# A nanobody against a Leptolyngbya tail assembly chaperone

A phenylalanine projects from a helix of the Leptolyngbya tail assembly chaperone into a cluster of nonpolar nanobody side chains. The structures and outcomes described here are a model's predictions, not laboratory measurements.

Target, possibly one domain of the protein: MITKQVYKFDAEGFLAEPLVMEIPENIEEAIVLGLPHDPETGEFSVPPVPYDCTELHPTPGLYRPKFDGMQWQEGATPEEIAELNPAHADWEQLQARLRGTPLFGKAMLTSAVNAWSLLLFALGTSRNVDDLLFALSVVRAGMPEDFSQTETEELNAILADCGFEISLS

Starting nanobody: QVQLQESGGGLVQAGGSLRLSCAASGNTSGLDVVGWYRQAPGKEREFVAGIVRGLTFYADSVKGRFTISRDNAKNTVYLQMNSLKPEDTAVYYCAASPIRSLHFYWGQGTQVTVSS

Predicted structure:
């Protein structure tokens, strides 16, 4: 059984949800999936990609992916972008401040090295609060201990100083 | 409450493949972030792959070999692991969370052992 990732889009082309297609590799798997088959020839059906889905992964760095039939494009309004990347957010200052924290040193000594590339992508490339929160959650999950109250308060102070209106808990 | 259960682990030769599954049950609405983590003996837990609102992310060590996928209708997350190396030997954990929370729900883990 092969797993194929597909991405459903709505009538306007916006990314709706990921789905998985299961592709049978033999007639027994096709039978389990309830797919048409012929026991005498060993032939079986493979499901086609649905017309409202694409196999193309949404382009990284888009705020709101919108499929145009060939590629994913930016479909976010200025208001939606401003919610994820507010005009007062200082991403360069945030990156500099985070590098100066004891948390940076702890993350470099743990499995959070993998999270560092996610964090740098959020800070420098995508500049998207959701990507930033994801990268921070990966750092947190890779630490041997949870963030202390002091560390959380320091991160929240840094975020506020840099113009971000989000709080960690 | 959300419960996560991993399956599909086992013993495999280097260069082989495994598919891990993570089934979610309970109140699964609003789980925008899902991921796979692993912990080898004597090492810290590390990120492997994640999905944030349909977008996929990978640790550099697994890019091109592992594929994360999700089926919301089945409340299931998959990790297809190809070209396995002994260095991939670990307990693999599934995790899920709302986007604005930094606290994951965690599964119990499934052992993957890659022999040389």
């Amino acid at each position: 059984m092969i797993t194929k990732q597909v991405y459903k889009f709505d009538a306007e082309g916006f990314l709706a949800e990921p789905l998985v297609m299961e592709i049978p590799e033999n007639i027994e798997e096709a039978i389990v999936l309830g797919l048409p088959h012929d026991p005498e020839t060993g032939e079986f059906s493979v499901p086609p990609v649905p017309y409202d889905c694409t196999e193309l992964h949404p382009t990284p760095g888009l705020y709101r992916p919108k499929f145009d039939g060939m590629q994913w494009q930016e479909g976010a309004t200025p208001e939606e972008i401003a919610e994820l990347n507010p005009a007062h957010a200082d991403w360069e200052q945030l990156q500099a401040r985070l590098r100066g924290t004891p948390l940076f040193g702890k993350a470099m000594l743990t499995s959070a090295v993998n999270a560092w590339s996610l964090l740098l992508f959020a800070l420098g490339t995508s500049r998207n609060v959701d990507d930033l929160l994801f990268a921070l959650s990966v750092v947190r999950a890779g630490m041997p201990e949870d963030f202390s109250q002091t560390e959380t308060e320091e991160l929240n102070a840094i975020l506020a100083d840099c113009g971000f209106e989000i709080s960690l808990s | 409450q959300v419960q996560l259960q991993e399956s599909g682990g086992g013993l495999v030769q280097a260069g082989g493949s495994l598919r891990l599954s993570c089934a979610a049950s309970g109140n699964t609405s609003g789980l925008d972030v899902v991921g796979w983590y692993r912990q080898a003996p004597g090492k810290e837990r590390e990120f492997v792959a994640g999905i944030v609102r349909g977008l996929t992310f990978y640790a550099d060590s697994v890019k091109g070999r592992f594929t994360i996928s999700r089926d919301n209708a089945k409340n299931t997350v998959y990790l297809q692991m190809n070209s396995l190396k002994p260095e991939d030997t670990a307990v693999y954990y599934c995790a899920a969370s709302p986007i604005r929370s930094l606290h994951f729900y965690w599964g119990q883990g499934t052992q993957v052992t890659v022999s040389s």

Numbering is sequential along each chain, without an antibody scheme. That phenylalanine is target Phe134, initially surrounded by binder Val33, Phe47, Val52 and Phe57. Mutations always refer to the binder, and each variant is made from the best design so far.

## The helical face around Asp130

The first variant combines p.Arg53Asn in CDR2 with p.Leu102Phe in CDR3. Arg53 forms a salt bridge with target Asp130, while Leu102 rests against target Ser137, Arg140 and Leu168. Bearing these substitutions, the binder is predicted to bind less strongly. No reliable pose emerges; lost charge or added bulk could be responsible.

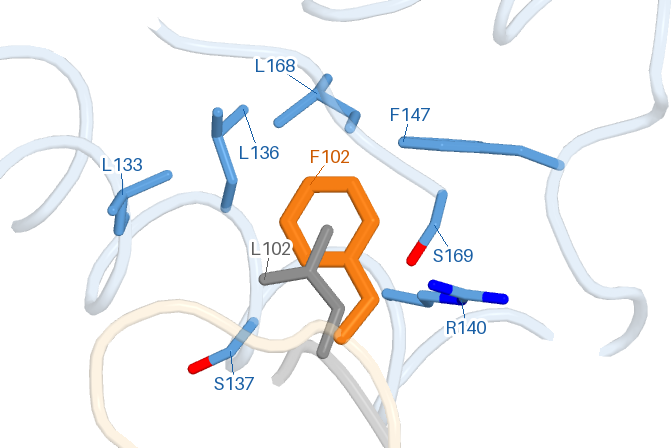
The p.Leu102Phe site near Ser137, Arg140 and Leu168, with the old side chain gray, the new one orange and target residues blue. Only one of the repeated predictions is pictured each time, with dashes for its possible hydrogen bonds; the text follows the consensus of the predictions, so the two can differ.

Within CDR3, p.Arg100His accompanies p.Leu102Gln. Arg100 also pairs with target Asp130 and lies against Leu133. This variant is dropped, as its predicted binding is worse. Its placement is uncertain, but histidine is mostly neutral and glutamine is polar, so either might weaken the original contacts.

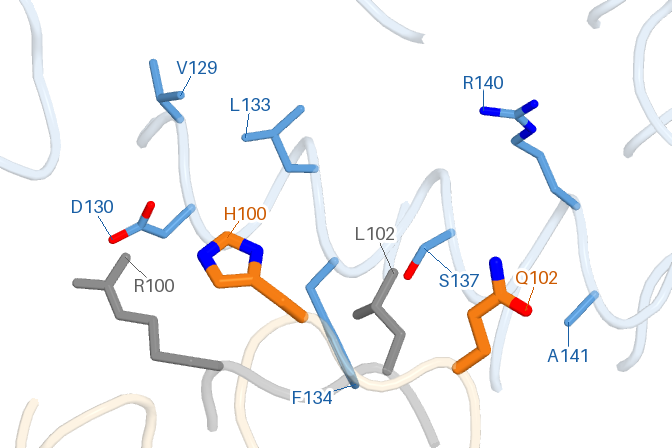
Mutations p.Arg100His and p.Leu102Gln beside target Asp130, Leu133, Ser137 and Arg140.

Next, p.Arg53Tyr joins p.Phe57Tyr, also in CDR2. Arg53 supplies its salt bridge, and Phe57 nestles against target Leu118, Phe121 and Phe134. Swapping in both tyrosines is expected to leave a weaker binder. The model cannot place it confidently. One mutation removes a charge, and the other may push a hydroxyl into nonpolar surroundings.

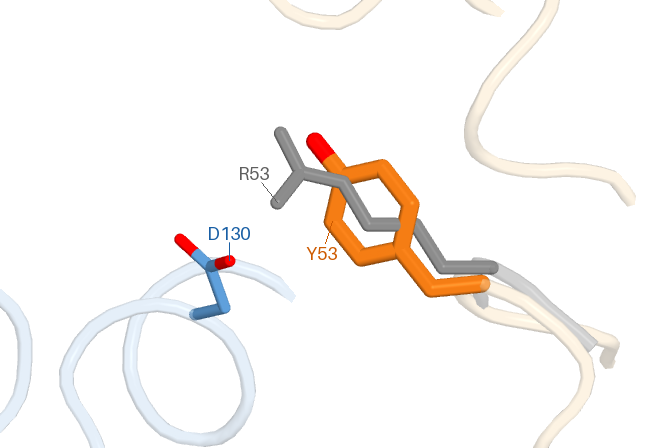
Mutation p.Arg53Tyr near target Asp130, overlaid on the earlier pose.

## CDR2 between helix and loop

Another variant pairs p.Val34Leu in CDR1 with p.Leu55Glu in CDR2. Val34 has no consistent partner, whereas Leu55 touches target Pro58. With these mutations, the predicted hold on the target loosens, and no dependable pose remains. A carboxylate may be a poor neighbour for proline, though the larger leucine could also disturb the nanobody itself.

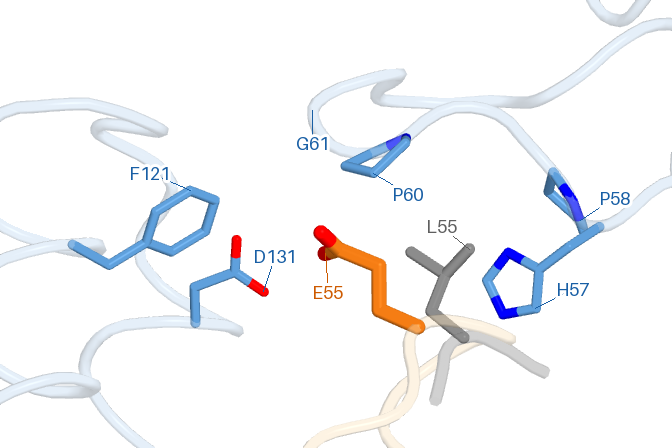
Mutation p.Leu55Glu near target His57, Pro58 and Pro60.

Mutation p.Arg53Asn returns with p.Ala59Ser, changing both the Asp130 partner and a CDR2 alanine that touches target Asn114. Versus the best design so far, the variant is predicted to bind worse. Its orientation is unresolved, and the missing positive charge is a plausible but unisolated cause.

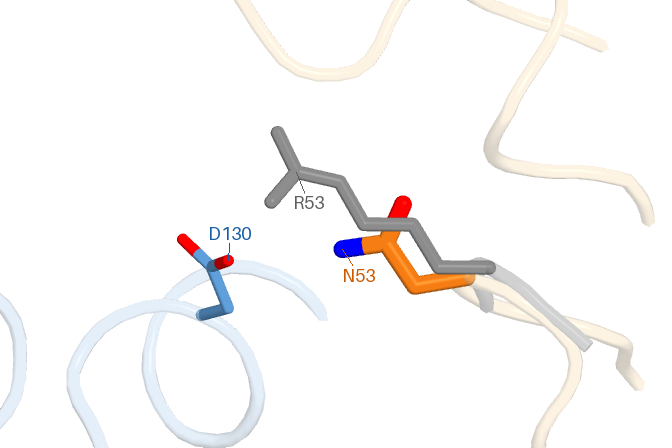
Mutation p.Arg53Asn near target Asp130, superimposed on the earlier pose.

The conservative pair p.Arg53Lys and p.Phe57Tyr alters the same salt bridge and the ring facing target Phe134. Compared with the best design so far, it produces looser computed binding, without a trustworthy pose. Lysine keeps the charge, so either arginine's shape matters or the tyrosine hydroxyl is unwelcome.

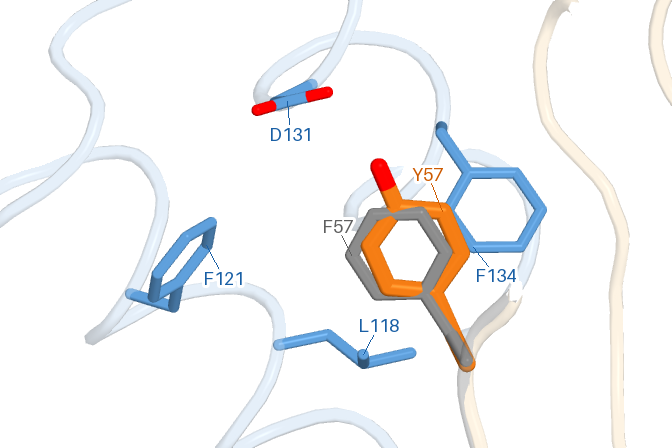
Mutation p.Phe57Tyr among target Leu118, Phe121 and Phe134, overlaid on the earlier pose.

A single mutation, p.Gly54Gln, adds a side chain where CDR2 only grazes target Tyr7, Leu15, Pro18 and His57. Bearing glutamine, the binder is predicted to bind less strongly. There is no reliable pose to explain why; a flexible, polar side chain may suit these partly nonpolar surroundings poorly.

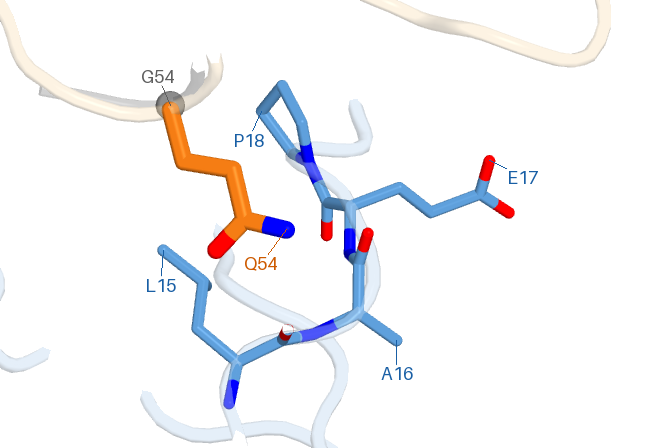
Mutation p.Gly54Gln near target Leu15, Glu17 and Pro18, placed on the earlier pose.

Next come p.Arg53Ser and p.Thr56His. Arg53 pairs with target Asp130, while CDR2's Thr56 packs against target His57 and hydrogen-bonds to it through backbone and side chain. This variant is discarded for worse predicted binding. Its geometry is uncertain, and either mutation could disrupt a polar contact.

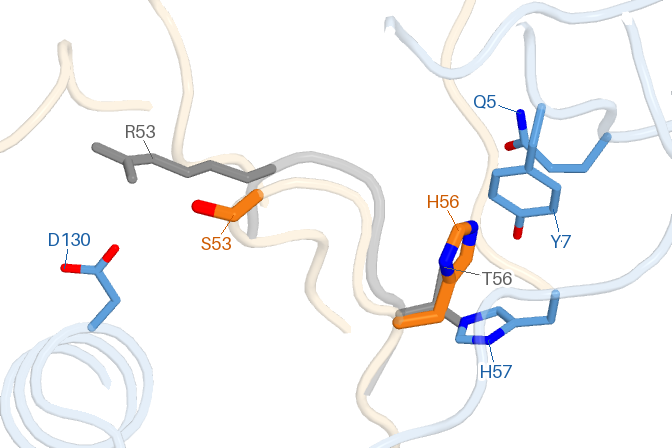
Mutations p.Arg53Ser and p.Thr56His with target His57 and Asp130, overlaid on the earlier pose.

Mutations p.Arg53Trp and p.Leu55Trp put large rings in place of the residues touching target Asp130 and Pro58. Swapping them in is expected to weaken the binder. No convincing arrangement appears, perhaps because of crowding or the lost charge.

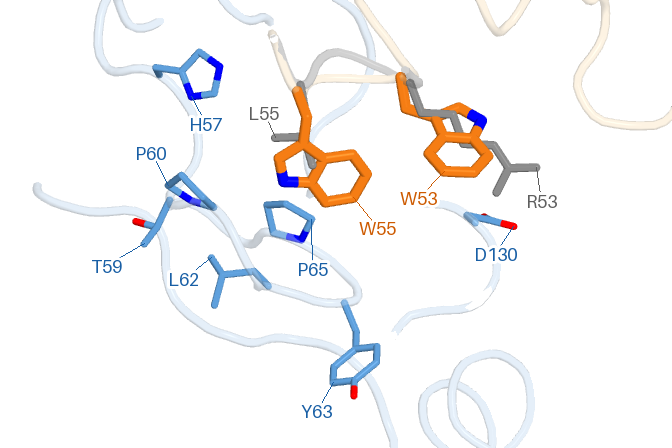
Mutations p.Arg53Trp and p.Leu55Trp near target His57, Pro60 and Asp130, set on the earlier pose.

## Charge and packing along the helix

On its own, p.Arg53Ser replaces the arginine paired with target Asp130. With serine, the modelled hold loosens, and the pose becomes uncertain. This isolates position 53: serine is short and neutral, and probably cannot replace arginine's reach toward the acidic residue.

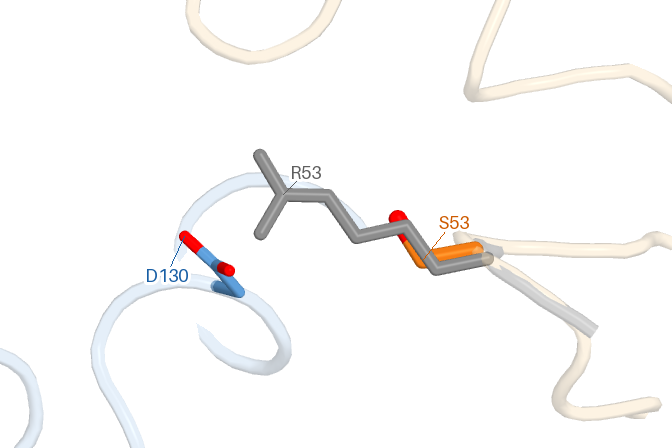
Mutation p.Arg53Ser and target Asp130, shown on the earlier pose.

The pair p.Phe57Lys and p.Arg100Trp replaces the ring against target Leu118, Phe121 and Phe134 and the arginine against Asp130 and Leu133. Versus the best design so far, it is predicted to bind worse. The model finds no settled pose. Burying lysine in a nonpolar patch would be costly, but tryptophan may contribute too.

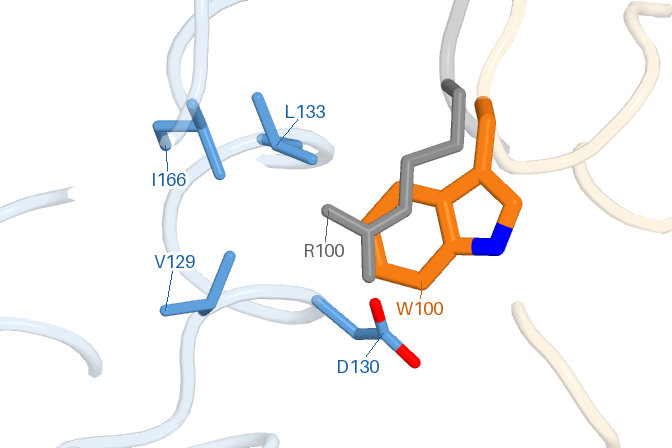
Mutation p.Arg100Trp near target Asp130, Leu133 and Ile166, overlaid on the earlier pose.

In CDR2, p.Val52Ile enlarges a residue touching target Phe134, while p.Arg53Lys changes the Asp130 partner. Together they produce looser predicted binding than the best design so far, with no secure placement. Again, keeping the charge does not suffice, although isoleucine's extra carbon might be responsible.

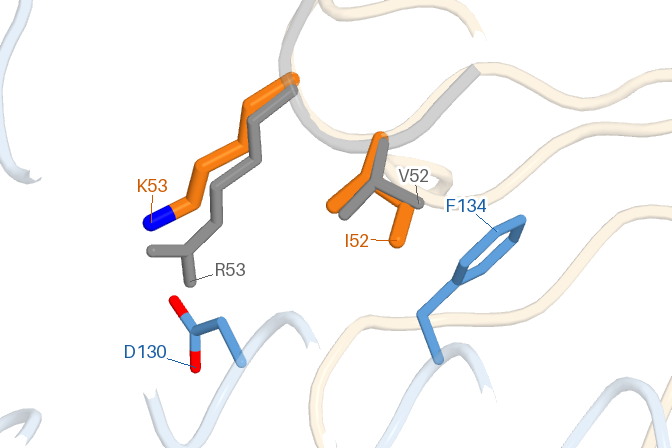
Mutations p.Val52Ile and p.Arg53Lys beside target Phe134 and Asp130, superimposed on the earlier pose.

## The His57 loop and nearby helices

Mutation p.Gly54Tyr changes the glycine that brushes target Tyr7, Leu15, Pro18 and His57. Bearing tyrosine, the binder is predicted to bind far more strongly, and this becomes the best design so far. Tyr54 packs against target Leu15, Pro58 and Pro65. Its backbone hydrogen-bonds to His57, and its side chain to the backbones of Thr59 and Leu62. A rigid ring with a polar tip apparently fits this recess in a way glutamine does not.

Neighbouring contacts adjust. Binder Leu55 moves from target Pro58 to Pro60 and Phe121, and Arg53 exchanges target Asp130 for Asp131. Binder Thr56 loses its side-chain hydrogen bond to target His57, while framework Asp71 gains contact with target Leu19.

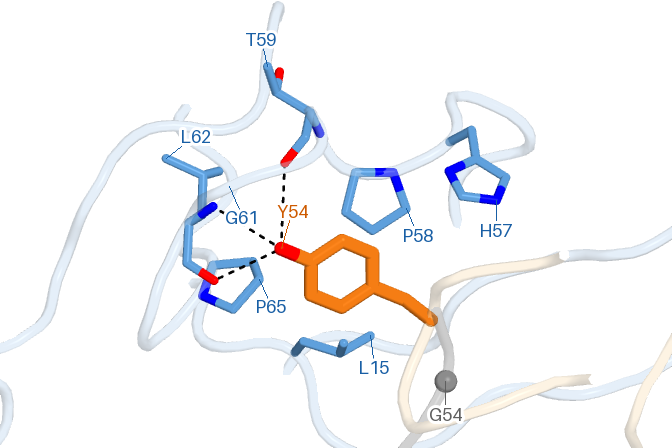
Mutation p.Gly54Tyr among target Leu15, His57, Pro58, Thr59, Leu62 and Pro65.

From this design, p.Arg53Asn and p.Tyr54Gly remove the Asp131 partner and the ring lodged among target Leu15, Pro58 and Pro65. The variant is dropped, with far worse predicted binding. No reliable pose survives, plausibly because two neighbouring anchors disappear together.

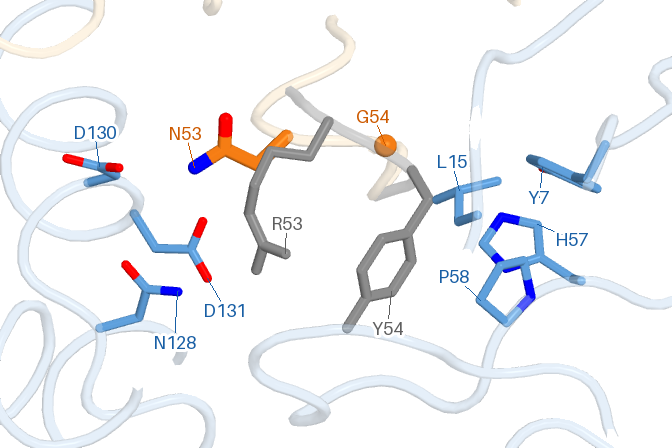
Mutations p.Arg53Asn and p.Tyr54Gly near target Leu15, Pro58 and Asp131, overlaid on the earlier pose.

Applied alone, p.Arg53Asn replaces the arginine paired with target Asp131 and retains Tyr54. Swapping in asparagine is expected to leave a weaker binder, so arginine stays. Asn53 only skims target Leu15 and Pro18, and Tyr54 loses its hydrogen bond to target Thr59. Arginine may therefore help position the ring as well as supplying charge. The milder loss suggests that removing tyrosine accounts for the preceding variant's additional decline.

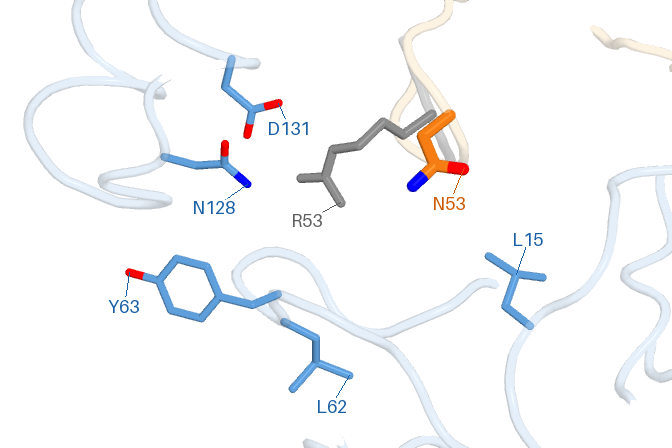
Mutation p.Arg53Asn with target Leu15, Leu62 and Asp131.

The next variant combines p.Leu55Phe with p.Arg100Gly. Leu55 lies against target Pro60 and Phe121, while Arg100 contacts target Asp130 and Leu133. With these mutations, the predicted hold tightens greatly, and both are kept. The pose shifts: Phe55 packs against target Val113, Phe134 and Val138, and the Gly100 backbone hydrogen-bonds to target Ser137.

In the framework, Tyr37 trades packing on target Ala141 for a hydrogen bond to its backbone and joins Arg45 against target Pro144. Binder Val33 leaves target Phe134, and Phe47 leaves target Val138. The new ring may fill the nonpolar patch while glycine lets CDR3 approach the helix, but their contributions cannot be separated.

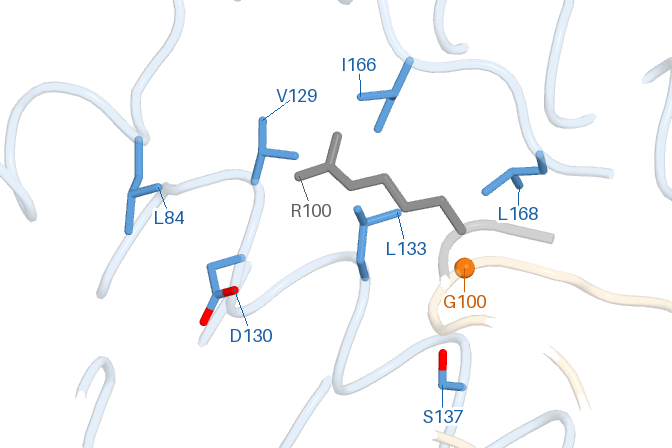
Mutation p.Arg100Gly near target Asp130, Leu133 and Ser137.

## The assembled interface

The best design overall carries p.Gly54Tyr, p.Leu55Phe and p.Arg100Gly. Its interface is modelled confidently, and its predicted binding is far better than that of the starting nanobody.

Final sequence: QVQLQESGGGLVQAGGSLRLSCAASGNTSGLDVVGWYRQAPGKEREFVAGIVRYFTFYADSVKGRFTISRDNAKNTVYLQMNSLKPEDTAVYYCAASPIGSLHFYWGQGTQVTVSS

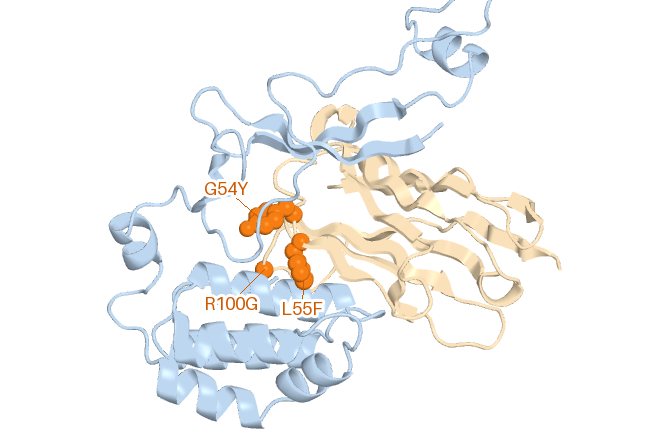
The final complex, with the target pale blue, the binder pale orange and the mutated side chains as orange spheres.

## What the target wants

The predictions favor tyrosine at binder position 54, with its ring among target Leu15, Pro58 and Pro65 and its hydroxyl at the Leu62 backbone. Beside it they favor Arg53, which pairs with target Asp130 again in the final pose. Nonpolar side chains at binder positions 52, 55 and 57 cover the patch formed by target Val113, Phe134, Val138 and Ala141. Phe55 and the small Gly100 are supported only as a pair.

In CDR3, Leu102 packs against target Phe147, Thr152 and Leu168, and binder residues 100 to 104 hydrogen-bond with target residues including Ser137, Arg140, Asp146 and Ser169. The framework contributes too: Tyr37, Arg45 and Trp106 meet target Pro144, Arg19 pairs with target Glu22, and residues 69 to 72 lie along the target's strands. These framework roles are untested by mutation.

The predictions argue most directly against short, neutral residues at position 53 and against glycine or glutamine at position 54. More tentatively, because the evidence comes from paired mutations, they favor keeping charged or polar groups away from the nonpolar contacts at positions 55, 57 and 102.